Scientist: Which surface of the target does the antibody cover?

Colleague: The target is a colicin immunity protein from Clostridium. The antibody lies across a patch of helices and loops where exposed aromatic and aliphatic side chains sit among acidic ones. The structures and binding outcomes here are all predictions, with no measurements behind them.

Scientist: The target sequence is: MNNKLSREELIDLVNIIMNSGVDSKTGKEYTDSEVIRMVQIFESNITSPDGSDLIFYPDLCGLKIDASAEEIVDAGLNYKAGENN

The starting Fv, numbered sequentially along each chain, is: VH: EVQLVESGGALVQPGRSLRLSCAASGFTFSSYSMHWVRQAPGKGLEWVSGISSKGTSAGYADSVKGRFTISRDNAKNSLYLQVNSLRAEDTALYYCVKKGVTYYDSEGTPVYSVYWGQGTLVTVSS VL: DIVMTQFPLSLPVTPGEPASISCRSSQSPSESRHPILVDWYLQKPGQSPQLLIYLTSVRASGVPDRFSGSGSGTDFTLKISRVEAEDVGVYYCMQRGTPPTFGQGTRLEIK

Predicted complex (target, then binder):
């Protein structure tokens, strides 16, 4: 895909990043350069200004420290500026 | 233009308290996490504390846990650090930091930037 | 907390020559489920820190291409292909994590 990923593809991507570059579904191991690219792809596919902090520091982004890939992706895709906070 | 202006640093005796402030402008303050980083004279950088964009979550370095409290007022575009039970080792220049987030410029290009204020000096001396 | 250790602490360089600064992490926190990624900062004399490299190897906007970052696992490197006078200052690595932590700094000087 041309960097446009579905919600489910983003969840898979974040799971790989969170598993240190190993796809738990297939056992495939990605290089560190490939994982860095996946972080950039994640950032380009979300609207949240928190960016990759959703992965690396989720509790600072209003998520739990053990947030799931689903929660991370949904926070990234469903960002709403100006929401009552 | 993003601006971060710290204030509230002073010369104080050990055991005293201060409230540090950071006035933010040039961005949507309520959308970003904010951080305090300090630098003791002639020494390196130390992350001190961070707070979520909504102010609902906060983190602290072990060296300041239980003594420092980070807070924010999104209506006033202001970040705060309450620094209690100050010790000599808390002597430092305290920076307000808008940590990196990806945003898109006018041409749609993603940009990652980190902004630092000029700092406010806390000196703890007996 | 993850400890970031930099080498060397002081780095005198002749202008036009390459420079290399290393940074090593102690380990990820037990609850961390991601690789160690580092950002590199330069603090020029009398200034606040400025970002050079993020995500280990991605150059920040406006940073000259003579700066590059690399690394994996626990070992990370910042390289300057040809040092210029404006590169003088203290370089810090910082790991992304909970909480973020900085190396102790590397002072780059023109000799």
């Amino acid at each position: 895909m041309n960097n446009k990923l579905s919600r489910e593809e983003l969840i898979d991507l974040v799971n790989i990043i969170m598993n240190s570059g190993v796809d738990s579904k297939t056992g495939k191991e990605y290089t560190d350069s490939e994982v860095i690219r996946m972080v950039q792809i994640f950032e380009s596919n979300i609207t949240s200004p928190d960016g990759s902090d959703l992965i690396f520091y989720p509790d600072l982004c209003g998520l739990k420290i053990d947030a799931s890939a689903e929660e991370i992706v949904d926070a990234g895709l469903n960002y709403k500026a100006g929401e009552n906070n | 233009e993003v601006q971060l202006v710290e204030s509230g640093g002073a010369l104080v005796q050990p055991g005293r308290s201060l409230r540090l402030s950071c006035a933010a402008s040039g961005f949507t303050f309520s959308s970003y996490s904010m951080h305090w980083v300090r630098q003791a004279p002639g020494k390196g950088l130390e992350w001190v504390s961070g707070i979520s964009s909504k102010g609902t979550s906060a983190g602290y370095a072990d060296s300041v846990k239980g003594r420092f409290t980070i807070s924010r007022d999104n209506a006033k575009n202001s970040l705060y650090l309450q620094v209690n039970s100050l010790r000599a080792e808390d002597t430092a220049l305290y920076y307000c930091v808008k940590k990196g987030v990806t945003y898109y410029d006018s041409e749609g290009t993603p940009v990652y930037s980190v902004y630092w204020g000029q700092g406010t000096l806390v000196t703890v001396s007996s | 907390d993850i400890v970031m250790t930099q080498f060397p602490l002081s780095l005198p360089v002749t202008p036009g020559e390459p420079a290399s600064i290393s940074c090593r992490s102690s380990q990820s926190p037990s609850e961390s489920r991601h690789p160690i990624l580092v950002d590199w900062y330069l603090q020029k004399p009398g200034q606040s820190p400025q970002l050079l490299i993020y995500l280990t190897s991605v150059r920040a906007s406006g940073v000259p291409d003579r700066f590059s970052g690399s690394g994996s696992g626990t070992d990370f490197t910042l390289k300057i292909s040809r040092v210029e006078a404006e590169d003088v200052g203290v370089y810090y690595c910082m790991q992304r994590g909970t909480p973020p932590t900085f190396g102790q700094g590397t002072r780059l000087e023109i000799k």

The first design has heavy S52N and light T98S. What happens?

Colleague: Heavy S52 grazes target L60, and light T98, in CDR-L3, rests against target Y57. The pair makes a better predicted binder and becomes the running best. Heavy N52 only skims target D50 and L60, while light S98 keeps Y57 and adds a hydrogen bond to target D59. Heavy K54 also gains a salt bridge to target E83. The added polar contacts may help, but neither change can be credited alone.

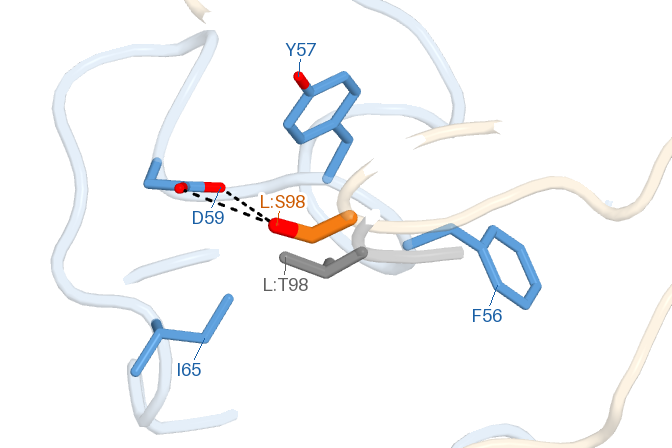
Light T98S is shown with target F56, Y57 and D59, with the old side chain gray, the new one orange and the target's residues blue. Here and below, any dashes link polar atoms that lie close in one sampled model; a bond that most other predictions lack is treated as absent in the text.

Scientist: What about heavy K54L with light R33I?

Colleague: Besides its salt bridge, heavy K54 touches target Y79 and hydrogen-bonds to the K80 backbone. Light R33 lies against target D66 and bonds to the I65 backbone. The predicted loss is large, so both stay. Heavy L54 retains only Y79, and light I33 hardly reaches target M18 and I65. Aliphatic side chains cannot replace those polar bonds, which probably matters beside acidic residues, though the two effects aren't separated.

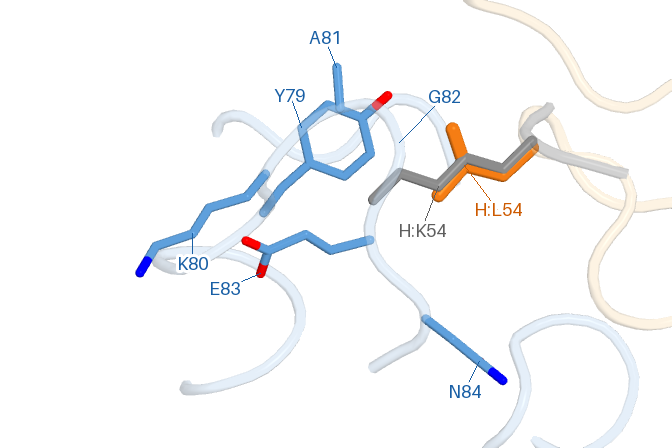
Heavy K54L is shown with target Y79, K80 and E83.

Scientist: How do heavy I51Y and light L55N fare?

Colleague: Heavy I51 just brushes target L60, while light L55, in CDR-L2, nestles against target I36, V39 and Q40. This is a far poorer predicted binder and is set aside. It has no reliable placement on the target, so there are no new contacts to read. Asparagine may suit that greasy helix face badly, or tyrosine may crowd CDR-H2.

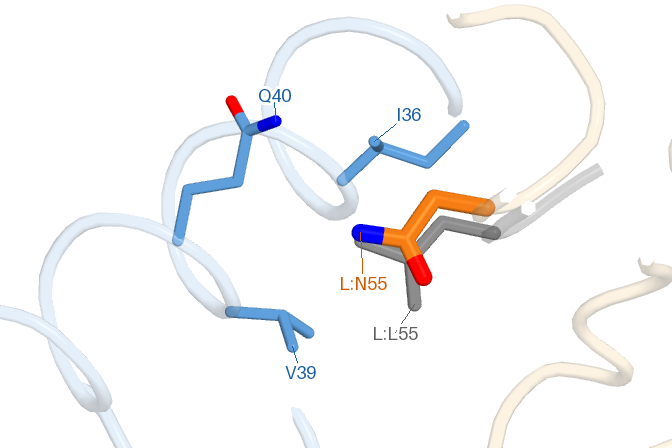
Light L55N is shown with target I36, V39 and Q40.

Scientist: And light S57E by itself?

Colleague: The serine, also in CDR-L2, makes only glancing contact with target I36. The change brings a predicted gain and joins the running best. Glutamate hydrogen-bonds to target S33 and lies against both S33 and I36. Its extra length apparently lets it cover the helix while presenting a polar tip to the hydroxyl.

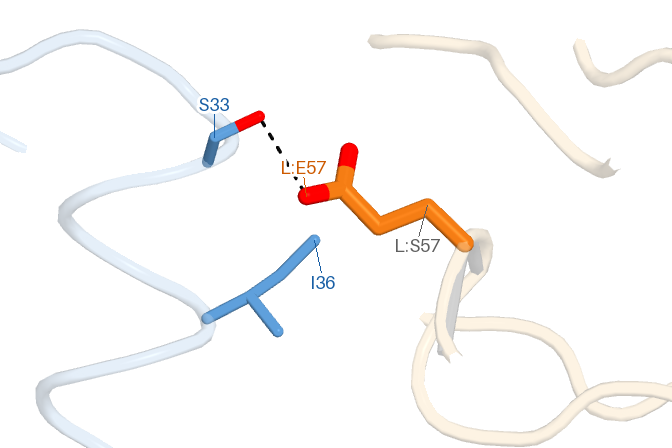
Light S57E is shown with target S33 and I36.

Scientist: What does light L37H do?

Colleague: That CDR-L1 leucine sits against target F56. Replacing it causes a large predicted loss, and leucine stays. The complex no longer has a dependable arrangement. I infer that a flat, polar histidine is a poor substitute for a hydrophobic side chain beside that phenyl ring.

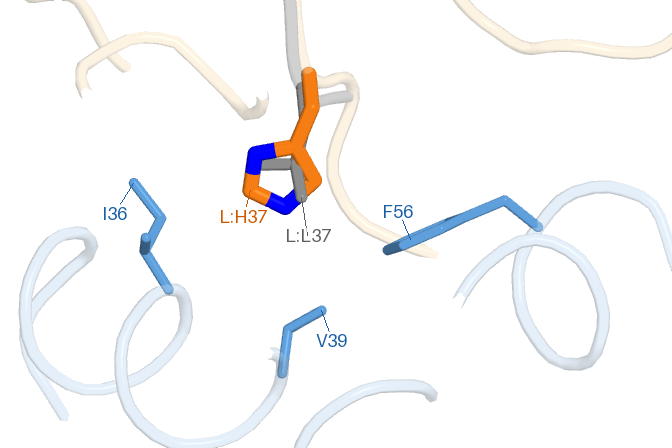
Light L37H is shown with target I36, V39 and F56.

Scientist: In CDR-H3, what comes of heavy V101R?

Colleague: The valine contacts target P49. Predicted binding is essentially unchanged, and the running best keeps valine. Arginine also contacts P49, presumably through its hydrocarbon stem, but its charge finds no partner, even with target E43 nearby.

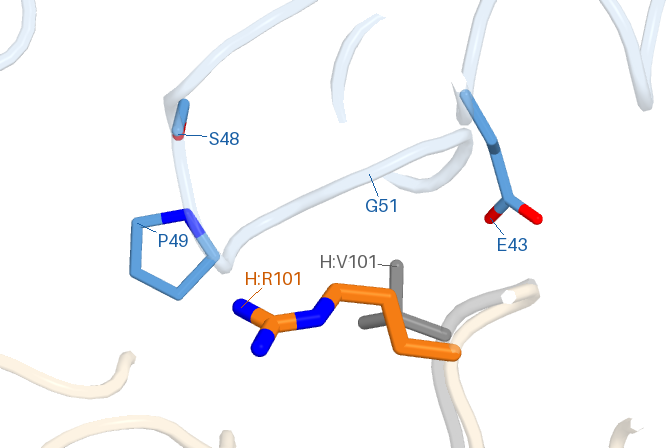
Heavy V101R is shown with target E43, P49 and G51.

Scientist: Suppose the change is light S98W?

Colleague: That serine touches target Y57 and hydrogen-bonds to D59. The result is a much poorer predicted binder, so it is dropped. Tryptophan still meets Y57, but the D59 bond disappears, as do the contacts of heavy K99 with target D53 and light P35 with target F56. Since both serine and threonine fit here, the large ring probably nudges the surrounding interface out of place.

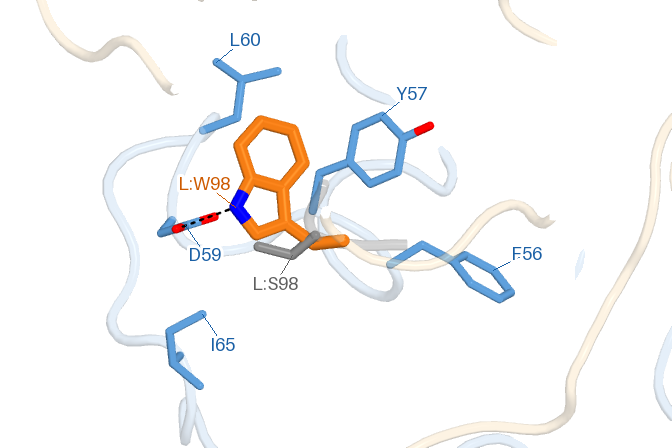
Light S98W is shown with target F56, Y57, D59 and L60.

Scientist: What about heavy A58T together with heavy V101L?

Colleague: Heavy A58 skims target L60, and heavy V101 still leans on target P49. Together the changes give a predicted gain, and both enter the running best. Heavy T58 remains marginal, whereas heavy L101 spreads over target E43, P49 and G51 and forms a backbone-to-backbone hydrogen bond with P49. Heavy Y103 gains a bond to the target E43 backbone, and heavy S31 one to target Y79. Leucine plausibly fills this spot better than valine or arginine, but no design separates it from the threonine.

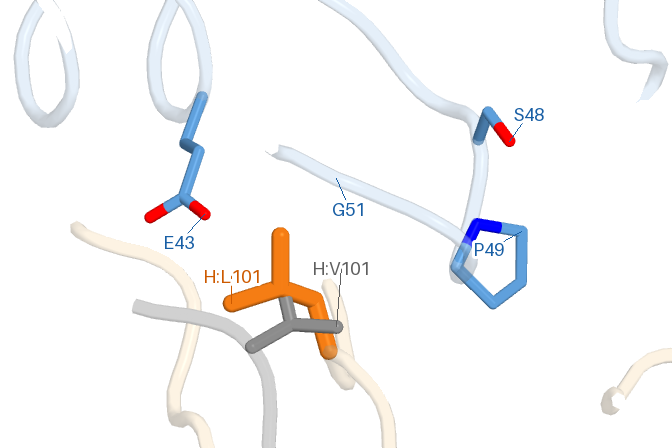
Heavy V101L is shown with target E43, S48, P49 and G51.

Scientist: Does heavy S31D alter anything?

Colleague: This CDR-H1 serine has that hydrogen bond to target Y79. There is no clear predicted gain or loss, and serine remains. Aspartate keeps the bond, lies against Y79 and A81, and bonds to the target G82 backbone. The cost of taking water away from its charge may offset the extra contacts.

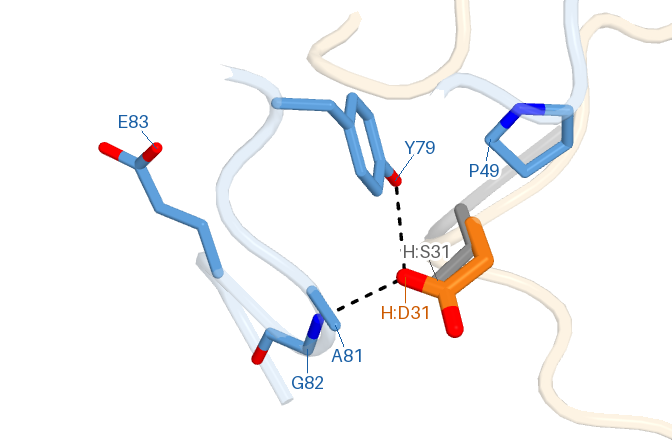
Heavy S31D is shown with target Y79, A81 and G82.

Scientist: How about heavy Y103Q with light L55V?

Colleague: Heavy Y103 lies along target I46, T47 and S48 and hydrogen-bonds to the backbones of E43 and S48. Light L55 contacts target V39. The design is a poorer predicted binder and isn't kept. Heavy Q103 finds no stable contact, and light V55 scarcely reaches target I36 and V39. Light Y54 picks up bonds to target E43 and S52, evidently without making up the difference. Losing the ring, shortening the leucine, or both could be responsible.

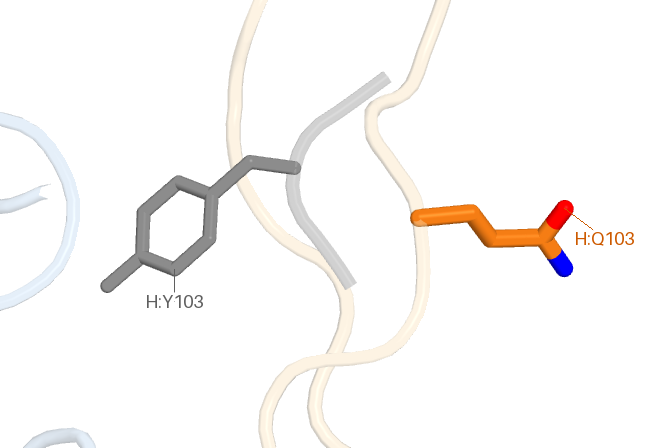
Heavy Y103Q is shown with the old binder laid onto the new pose, and no target residue is near enough to be drawn.

Scientist: What follows from light P35L?

Colleague: The proline, in CDR-L1, rests on target S20 and V35. Predicted binding holds about level, so proline stays. Leucine contacts target D32 and V35, while neighboring light R33 loses its hold on target I65, D66 and A67. This looks like an exchange of contacts with no net benefit.

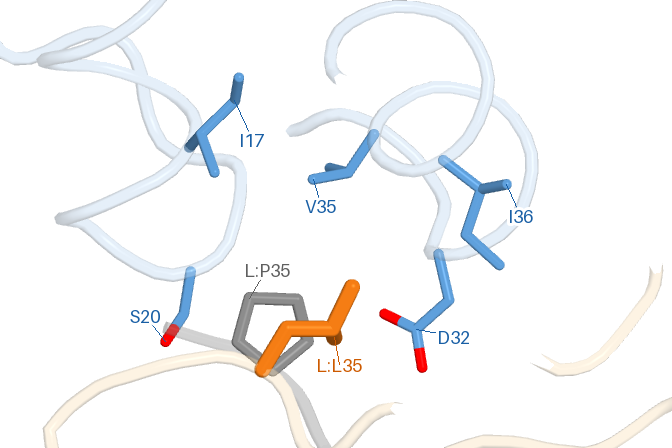
Light P35L is shown with target S20, D32 and V35.

Scientist: And heavy G50E with heavy P110S?

Colleague: Heavy G50, in CDR-H2, has little contact beyond grazing target L60, and heavy P110, in CDR-H3, sits against target S44. A large predicted loss follows, and neither is retained. Heavy E50 presses on L60, and heavy S110 bonds to the target E43 backbone, but heavy W47 loses target Y57, and heavy S57 loses target L60 and G62. A charged side chain may intrude where glycine left room, or removing proline may loosen CDR-H3.

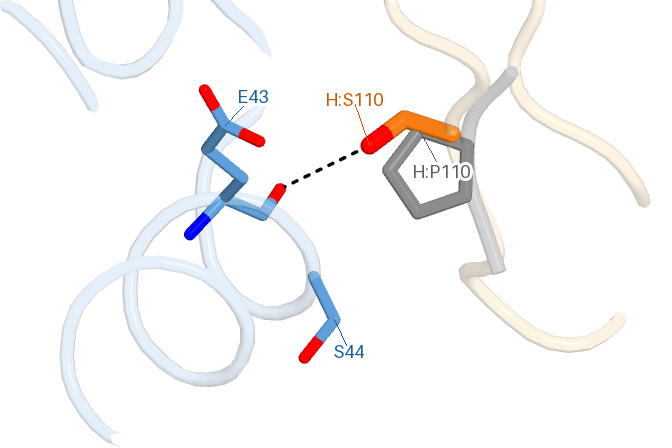
Heavy P110S is shown with target E43 and S44.

Scientist: What do heavy S33F and heavy N52L give?

Colleague: Heavy S33 brushes target D50, and heavy N52 skirts target L60, C61 and G62. They give a far poorer predicted binder, leaving the running best intact. Heavy F33 only grazes D50 and L60. Heavy L52 settles against L60 and C61, but heavy W47 again leaves target Y57, and the heavy S57 and Y103 bonds to the target backbone at G62 and E43, respectively, vanish. Added bulk from either change may shift the heavy chain.

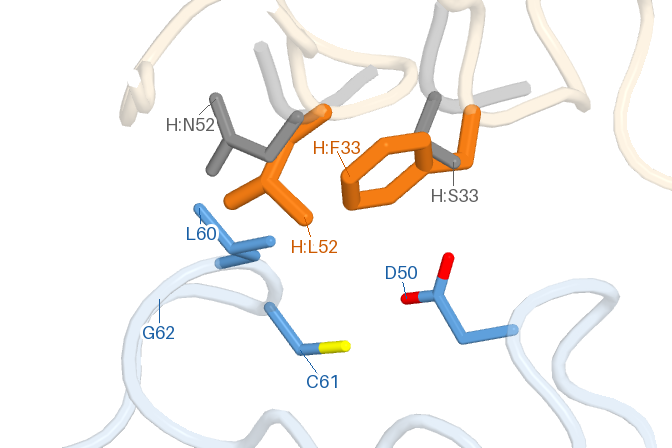
Heavy N52L and heavy S33F are shown with target D50, L60, C61 and G62.

Scientist: What about light G97M?

Colleague: This CDR-L3 glycine lies at the fringe of target F56 and Y57. The predicted outcome is a draw, and glycine is kept. Methionine reaches F56 and light R96 gains a salt bridge to target D53, but the bonds from light S98 to target D59 and heavy S57 to target G62 are lost. These may cancel, and they suggest that neither lost bond is indispensable.

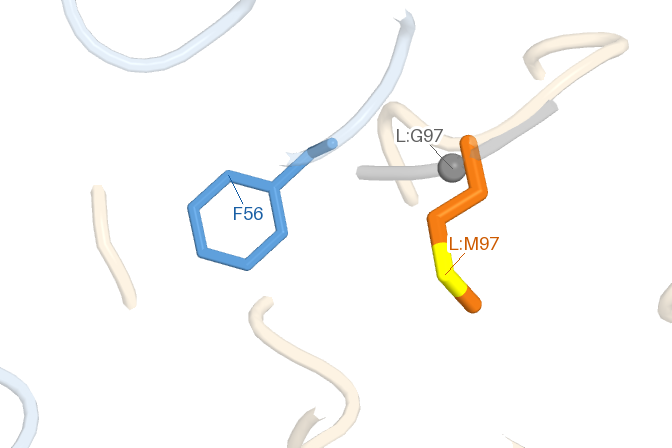
Light G97M is shown with target F56.

Scientist: How does light E57W do?

Colleague: The glutamate lies against target S33 and I36 and hydrogen-bonds to S33. The predicted loss is large, so glutamate stays. Tryptophan touches the same residues without the bond. Serine also lacked that bond, so its absence may be only part of the story, and the contacts don't fully explain the size of the loss.

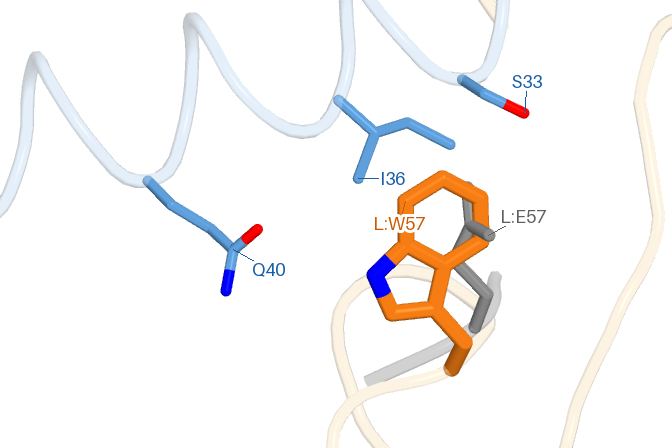
Light E57W is shown with target S33, I36 and Q40.

Scientist: Which design is best overall?

Colleague: The one carrying heavy S52N, A58T and V101L with light S57E and T98S. It is a far better predicted binder than the start, and its modelled interface is well defined. Its sequence is: VH: EVQLVESGGALVQPGRSLRLSCAASGFTFSSYSMHWVRQAPGKGLEWVSGINSKGTSTGYADSVKGRFTISRDNAKNSLYLQVNSLRAEDTALYYCVKKGLTYYDSEGTPVYSVYWGQGTLVTVSS VL: DIVMTQFPLSLPVTPGEPASISCRSSQSPSESRHPILVDWYLQKPGQSPQLLIYLTEVRASGVPDRFSGSGSGTDFTLKISRVEAEDVGVYYCMQRGSPPTFGQGTRLEIK

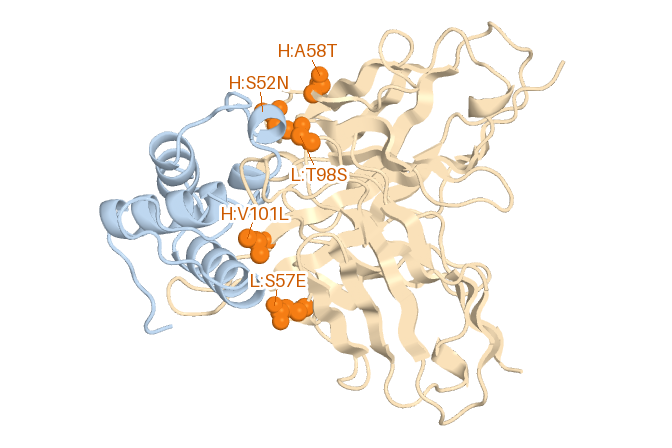
The whole final complex is shown with the target pale blue, the binder pale orange and the side chains that differ from the start as orange spheres.

Scientist: So what does this target want from a binder?

Colleague: The predictions favor hydrophobic cover for target F56, I36 and V39, supplied by leucines at light 37 and 55, with heavy W47 and light P100 against target Y57. They favor glutamate at light 57 to reach target S33, and a small hydroxyl side chain at light 98 beside target Y57 and D59.

With less certainty, because those changes come in pairs, they favor leucine at heavy 101 over target P49, tyrosine at heavy 103 along the target loop from I46 to S48, and basic residues at heavy 54 and light 33. Heavy K99 pairs with target D53, though it is never varied. Heavy 31 and light 35 and 97 tolerate the alternatives tried without a predicted gain.

The predictions argue against histidine at light 37, tryptophan at light 57 or 98 and, more tentatively, against shortening light L55, making it polar, or adding bulk at heavy 33 and 50 to 52.